User: What surface does this nanobody cover on its target, an Imm52 family immunity protein from an unclassified Snodgrassella?

Target: MDYDVLLSEIALNNIQKFCLALSEQFDGAYIMVNNNYTPEKTVFPDRLSAAWMIYLPKVQLSHNMVPQAFDVISPTDHEGHAAGSLVITLPHFFDEKNTDDIKAVNSVDIKLRELGLLPLYADF

Starting nanobody: QVQLVETGGGLVQPGGSLRLSCTASGFTFSKSNLTWYRQAPGKQRELVAVINSEDGTINYTDSVRGRFTISRDNTKNMVYLQMNSLKPEDTAVYYCNVILSDSWGQGTQVTVSS

The two are predicted to dock like this:
């Protein structure tokens, strides 16, 4: 077994659980897991980016609406109501030196922008 | 306060058509990303169609692409969903909304059954 692959799978699982736990604590919040992906390097520098993962509040997405993403998780809240959606761009830590990782994040951002789900920084 | 009223649902046979309408108020309609969602029994509400207000780009979930058409009339503050070639899998309560809104109307029931 490739040890680096196993460590990446553990990190993915733990971080997505952490994001979902935070979403339960902070109603209506956007949550972004970003490692050195700056706004100036994104396809839409004036907007939020999916980066590695982005939690979008108040929207129930399925993976087929964002097929560019590695996965989309749409939990219900404690009362069984739809809460939001976690969009995961890659199955591993984002590497800003890897052109394929950058393309993956950018393709997700393009789709989220088309859906009207990437707010402008100015709106905050 | 955002108010959304969905109409046009009903019982239809497979292969049939329905046109849903939604009257919306309480926000700047012409600048809003308009949506249709549906919720089948025992399932989460899912986004079906969206019109992006900035450039008019339209997106659909795969299961309805080519069969459903979302449209808007900014003069009447109305959003529509034309549903053609209906299948039993399309049976759900349909809701209109604005992207990132947590205000919901009563929805309109669509039942596709032979």
């Amino acid at each position: 077994m490739d040890y680096d692959v196993l460590l990446s799978e553990i990190a993915l699982n733990n971080i997505q659980k952490f994001c979902l736990a935070l979403s339960e604590q902070f109603d209506g919040a956007y949550i972004m897991v970003n490692n050195n992906y700056t706004p100036e390097k994104t396809v839409f520098p004036d907007r939020l980016s999916a980066a590695w993962m982005i939690y979008l509040p108040k929207v129930q997405l399925s993976h087929n609406m964002v097929p560019q993403a590695f996965d989309v998780i749409s939990p219900t809240d404690h009362e069984g109501h739809a809460a939001g959606s976690l969009v995961i761009t890659l199955p591993h830590f984002f590497d800003e030196k890897n052109t394929d990782d950058i393309k993956a994040v950018n393709s997700v951002d393009i789709k989220l922008r088309e859906l009207g789900l990437l707010p402008l920084y100015a709106d905050f | 306060q955002v108010q959304l009223v969905e109409t046009g649902g009903g019982l239809v046979q497979p292969g049939g058509s329905l046109r849903l309408s939604c009257t919306a108020s309480g926000f700047t309609f012409s600048k809003s990303n308009l949506t249709w969602y549906r919720q089948a029994p025992g399932k989460q509400r899912e986004l079906v169609a969206v019109i992006n207000s900035e450039d008019g780009t339209i997106n659909y979930t795969d299961s309805v692409r080519g069969r459903f058409t979302i449209s808007r009339d900014n003069t009447k503050n109305m959003v529509y969903l034309q549903m053609n070639s209906l299948k039993p899998e399309d049976t759900a309560v349909y809701y209109c909304n604005v992207i990132l809104s947590d205000s919901w109307g009563q929805g309109t029931q669509v039942t596709v059954s032979s």

Model: Its CDR2 lies against the target's helical stretch from K111 to L115. CDR1 and CDR3 meet the loop residues that follow, G116 and L117, and CDR3 also reaches Y30 and K58. The framework covers target N64, M65, S74 and T76. Numbering is sequential along each chain, with no antibody scheme. Every structure and binding effect here, however believable, is computed rather than measured.

User: Binder N33, in CDR1, hydrogen-bonds to the backbone of target G116. Should N33D go into the affinity-maturation round?

Model: No; it is predicted to undermine binding. The mutant has no reliable pose, so its contacts are unknown. A negative charge may be unwelcome beside the target's backbone carbonyls.

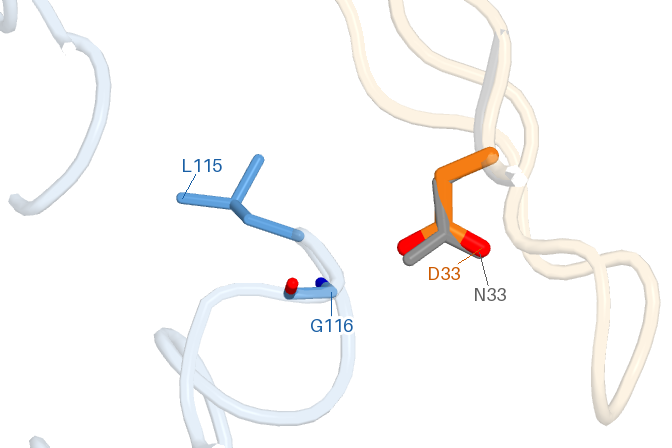
N33D laid onto the earlier pose near target L115 and G116, with the old side chain gray, the new one orange and target residues blue. These views use one predicted model apiece and draw its polar contacts as dashes; the text goes by what most predictions agree on, which may be fewer bonds.

User: Binder V50, in CDR2, rests against target L115. Might the V50F mutant be expected to bind more poorly?

Model: Yes, poorer binding is expected, and the complex cannot be modelled with confidence. Phenylalanine is hydrophobic too, but its ring may need more room than this spot offers.

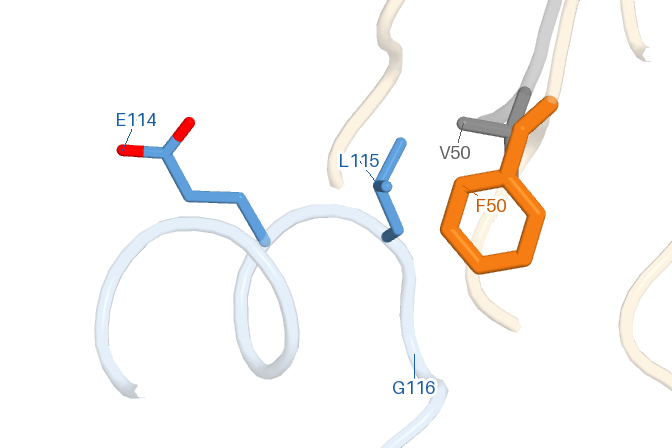
V50F beside target E114, L115 and G116.

User: Binder D55, in CDR2, forms a salt bridge with target R113, and I99, in CDR3, leans on target L117. Would the nanobody bind better or worse after D55E and I99W together?

Model: Worse, by prediction, with no dependable pose. A longer acid could misplace the salt bridge, or tryptophan could crowd L117, but this mutant cannot separate the two.

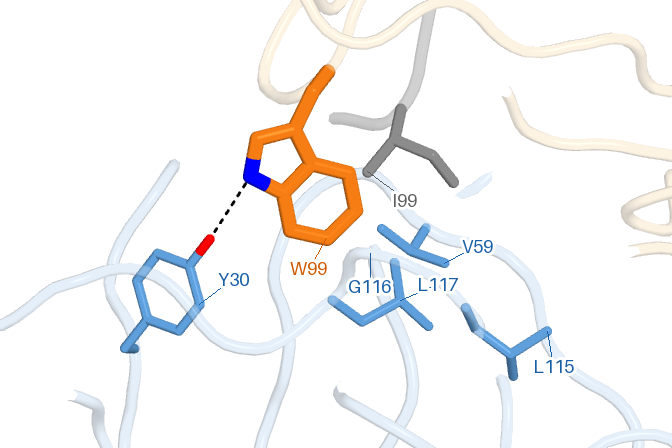
I99W among target Y30, V59, L115, G116 and L117.

User: Should I99L go into the maturation round, given that same contact between binder I99 and target L117?

Model: Yes; it seems to boost predicted binding, and this mutant becomes the working design. L99 lies against both G116 and L117 of the target, although binder T61 loses its hydrogen bond to target N64. Leucine branches farther from the backbone than isoleucine, which probably fits this loop better without adding bulk.

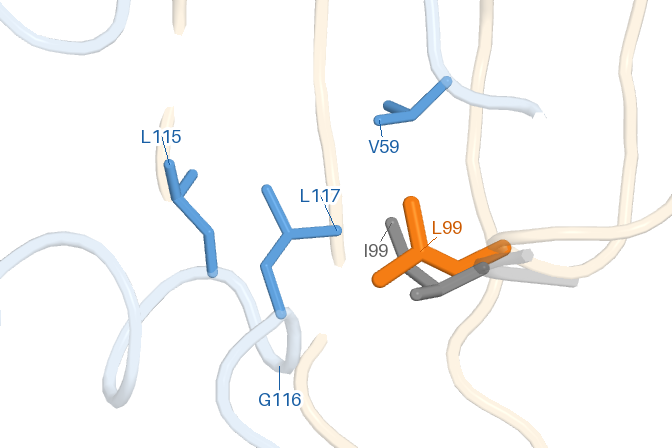
I99L near target V59, L115, G116 and L117.

User: Binder N59, in CDR2, hydrogen-bonds to target K111 and sits against L115. Might adding N59D be expected to weaken binding?

Model: Yes, much poorer binding is expected, and no trustworthy pose emerges. An acid near lysine sounds attractive, but this side chain also borders hydrophobic L115, where shielding a charge from water may be costly.

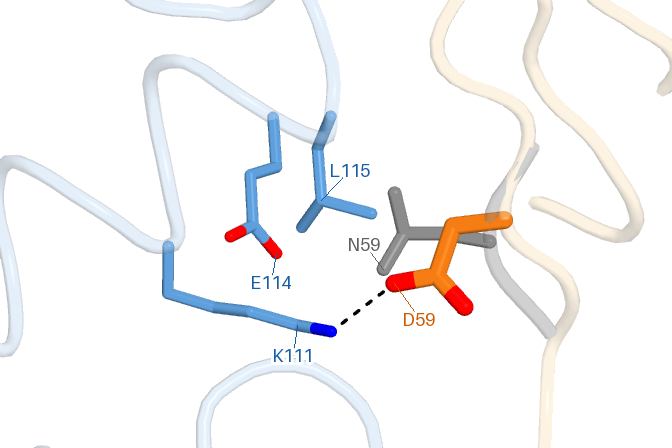
N59D near target K111, E114 and L115.

User: Binder N52, also in CDR2, hydrogen-bonds to the backbone of target R113 and E114. Would binding be better or worse after N52H?

Model: Far worse, according to the prediction, and the placement is uncertain. Backbone groups at the end of a helix offer little flexibility, so the larger ring probably cannot reproduce the amide's hydrogen bonds.

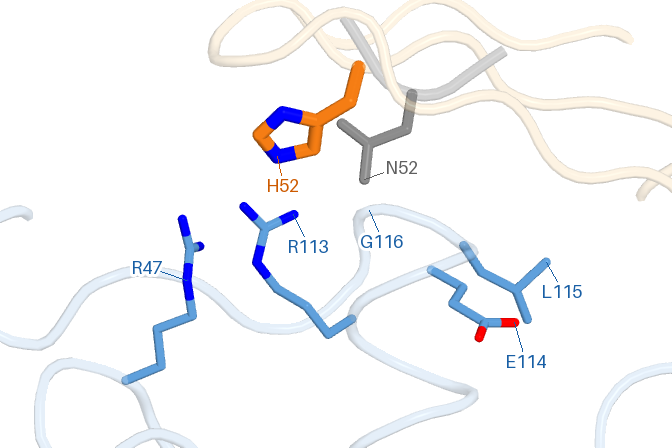
N52H near target R47 and R113 through G116.

User: Should D55E on its own go into the round? The working design's D55 pairs with target R113.

Model: No; it is predicted to undermine binding severely, leaving no convincing pose. The charge is unchanged, so side-chain length seems to matter here. This edit could account for the earlier loss alongside I99W, which leaves the tryptophan's own effect unresolved.

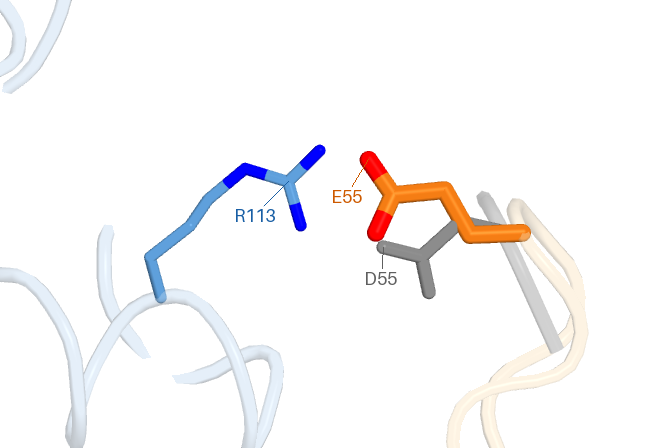
D55E laid onto the earlier pose beside target R113.

User: In the working design, binder L100 of CDR3 contacts target V59. Might the L100Q mutant be expected to bind more poorly?

Model: No; it should bind far better, by prediction, and it becomes the working design, keeping I99L. Q100 hydrogen-bonds to target Y30 and the backbone of P57, while nestling against K58 and L117. Glutamine likely suits this partly polar site because its carbon chain can pack while its amide engages groups that leucine cannot.

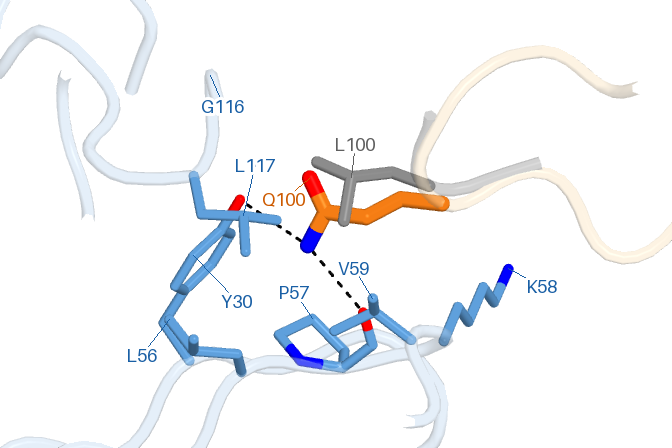
L100Q among target Y30, P57, K58, V59 and L117.

User: Binder N52 holds the backbone of target R113 and E114. Would the nanobody bind better or worse after N52D?

Model: Much worse, the prediction suggests. D52 forms a salt bridge with R113, and binder Q100 gains a backbone-to-backbone hydrogen bond with target K58, but the original bonds at position 52 disappear. Aspartate cannot donate hydrogen bonds to carbonyls. Taken with N52H, this suggests the site needs both asparagine's size and its donor group.

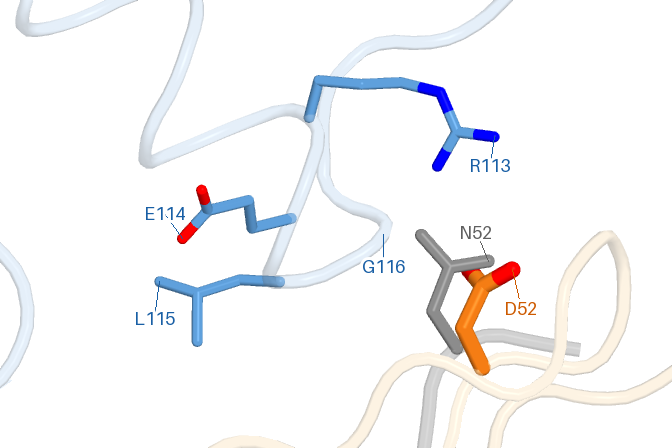
N52D beside target R113, E114, L115 and G116.

User: Binder N33 bonds to the target's G116 backbone, while binder N59 meets K111 and L115. Should N33H and N59K go into the round together?

Model: No; the pair seems to undermine predicted binding badly, and no pose is credible. Lysine could repel target K111 and histidine could crowd G116, though neither can be blamed individually.

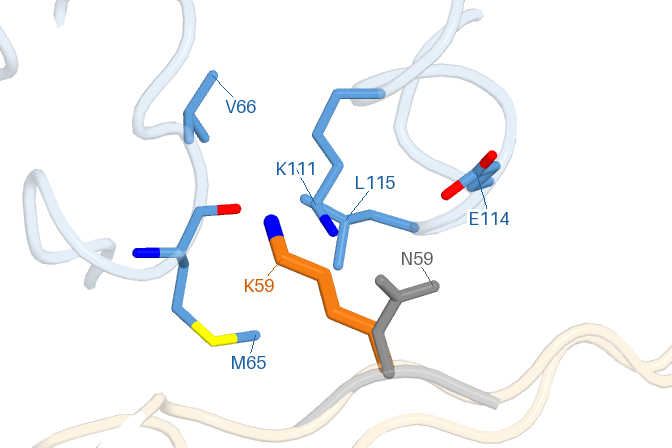
N59K laid onto the earlier pose near target M65, K111, E114 and L115.

User: Binder Q100 bonds to target Y30 and P57 and lies against K58 and L117. Might Q100G be expected to bind more poorly?

Model: Yes, far poorer binding is expected. Glycine only grazes K58, and both hydrogen bonds are gone. This suggests that glutamine helps through its own contacts, beyond simply removing leucine.

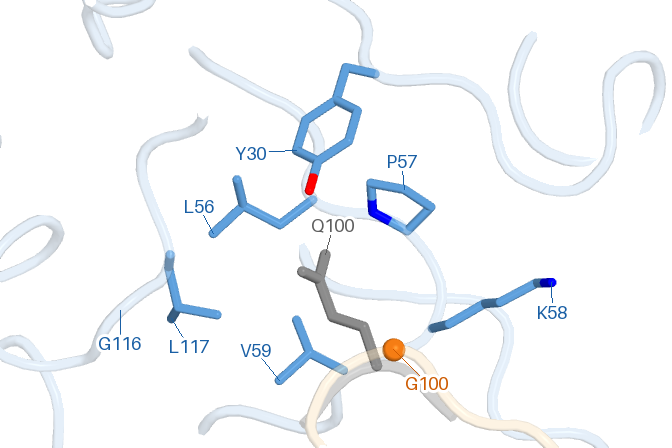
Q100G near target Y30, P57, K58 and L117.

User: Binder T57, in CDR2, rests on target E114. Would binding be better or worse after T57Y?

Model: Worse, apparently, in the prediction. Tyrosine still rests on E114, so the contacts do not explain the loss. The large ring finds no additional partner.

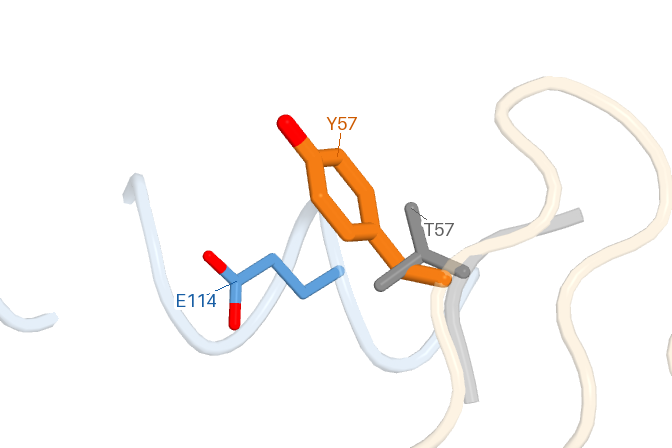
T57Y beside target E114.

User: Binder N33 bonds to target G116. Binder D102, in CDR3, packs and forms a salt bridge with target K58, while sitting near the like-charged target D27. Should N33L with D102W go into the round?

Model: No; a large drop in binding is predicted, with no reliable pose. Tryptophan removes the possible repulsion but also the salt bridge, and leucine has no hydrogen-bonding group. Either edit could be responsible.

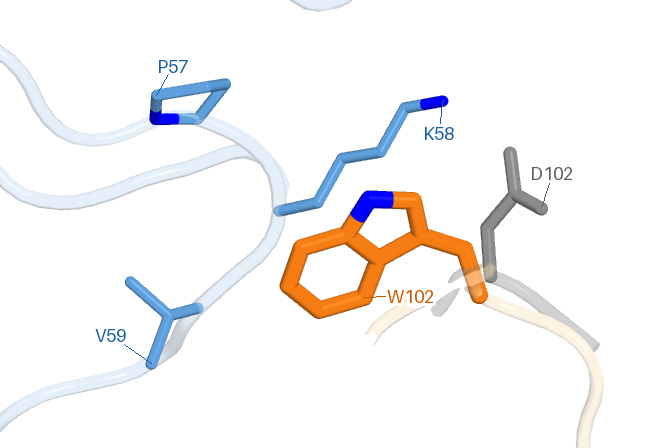
D102W laid onto the earlier pose near target P57, K58 and V59.

User: Binder N59 touches both K111 and L115 on the target. Might the N59G mutant be expected to bind more poorly?

Model: Yes, much poorer binding is expected. Glycine merely brushes target M65 and L115, the K111 hydrogen bond is lost, and binder T57 comes away from E114. Since both removing the side chain and making it acidic fare badly, a neutral amide that packs and bonds seems to suit this spot.

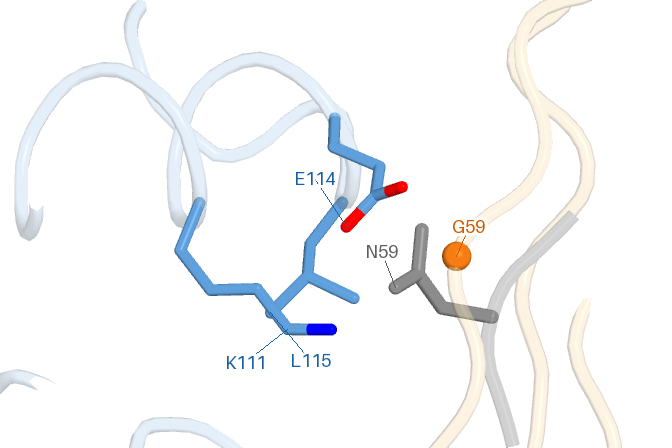
N59G near target K111, E114 and L115.

User: Binder N33 bonds to the target's G116 backbone, and binder T57 leans on E114. Would the nanobody bind better or worse after N33S and T57S together?

Model: Better, by prediction, so both join I99L and L100Q in the working design. S33 makes no lasting target contact and S57 only skims E114, while binder Y37, in the framework, now rests against target Q60. Smaller side chains may let the nanobody settle differently, but neither edit can take the credit alone. The N33 hydrogen bond appears dispensable, so the earlier losses involving that position may reflect charge, bulk or the accompanying edits.

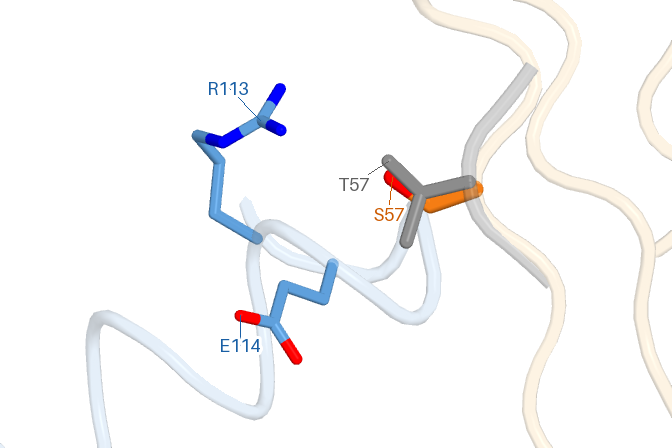
T57S beside target R113 and E114.

User: Binder N59 engages target K111 and L115, and binder L99 covers G116 and L117. Should N59D and L99I go into the round?

Model: No; they are predicted to undermine binding heavily, and the pose is unresolved. That fits the earlier mutants, in which N59D alone fares badly and leucine outperforms isoleucine at 99, though each edit's share here is unknown.

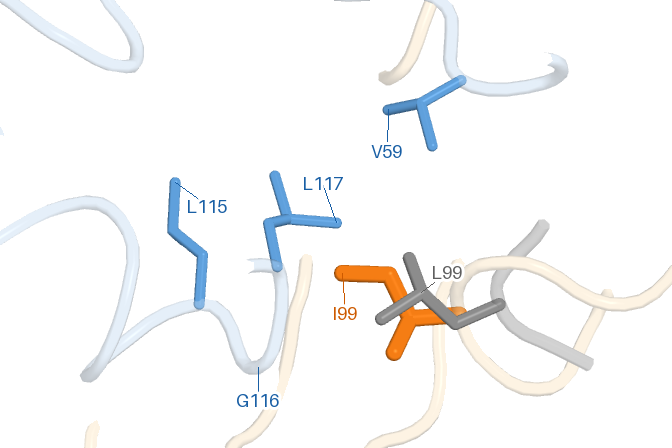
L99I near target V59, L115, G116 and L117.

User: Which design comes out best overall?

Model: The working design carrying N33S, T57S, I99L and L100Q. It is predicted to bind far better than the starting nanobody, with moderate confidence in the modelled interface.

Final nanobody: QVQLVETGGGLVQPGGSLRLSCTASGFTFSKSSLTWYRQAPGKQRELVAVINSEDGSINYTDSVRGRFTISRDNTKNMVYLQMNSLKPEDTAVYYCNVLQSDSWGQGTQVTVSS

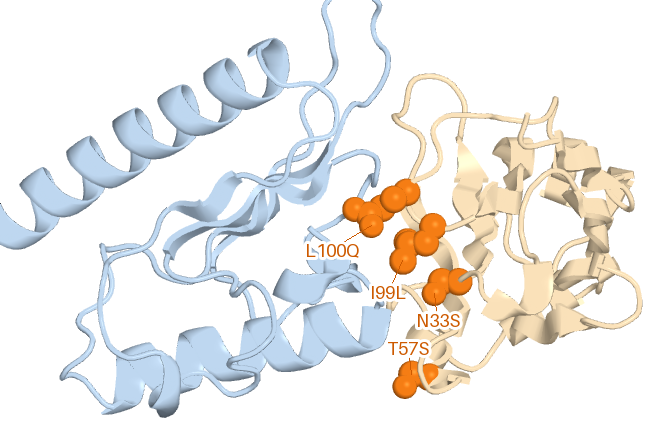
The whole final complex, with the target pale blue, the binder pale orange and side chains that differ from the start as orange spheres.

User: What does this target want from a binder?

Model: The predictions favor short, closely fitting CDR2 side chains along the target's helix. That means binder N52 for the R113 and E114 backbone, N59 for K111 and L115, D55 for R113, and a compact hydrophobic V50 against L115. In CDR3, they favor leucine at 99 over target G116 and L117, and glutamine at 100 reaching Y30 and P57. Serines at binder 33 and 57 are favored as a pair.

Binder E54 also pairs with target R47 and R113, D102 pairs with K58, and framework Y37, Q44 and L47 extend the contact, though none of these is tested alone.

The predictions argue against rings at binder 50, 52 and 57, a longer acid at 55, and glycine at 59 or 100. They also disfavor aspartate at 33, 52 and 59, even where a positive target residue lies within reach.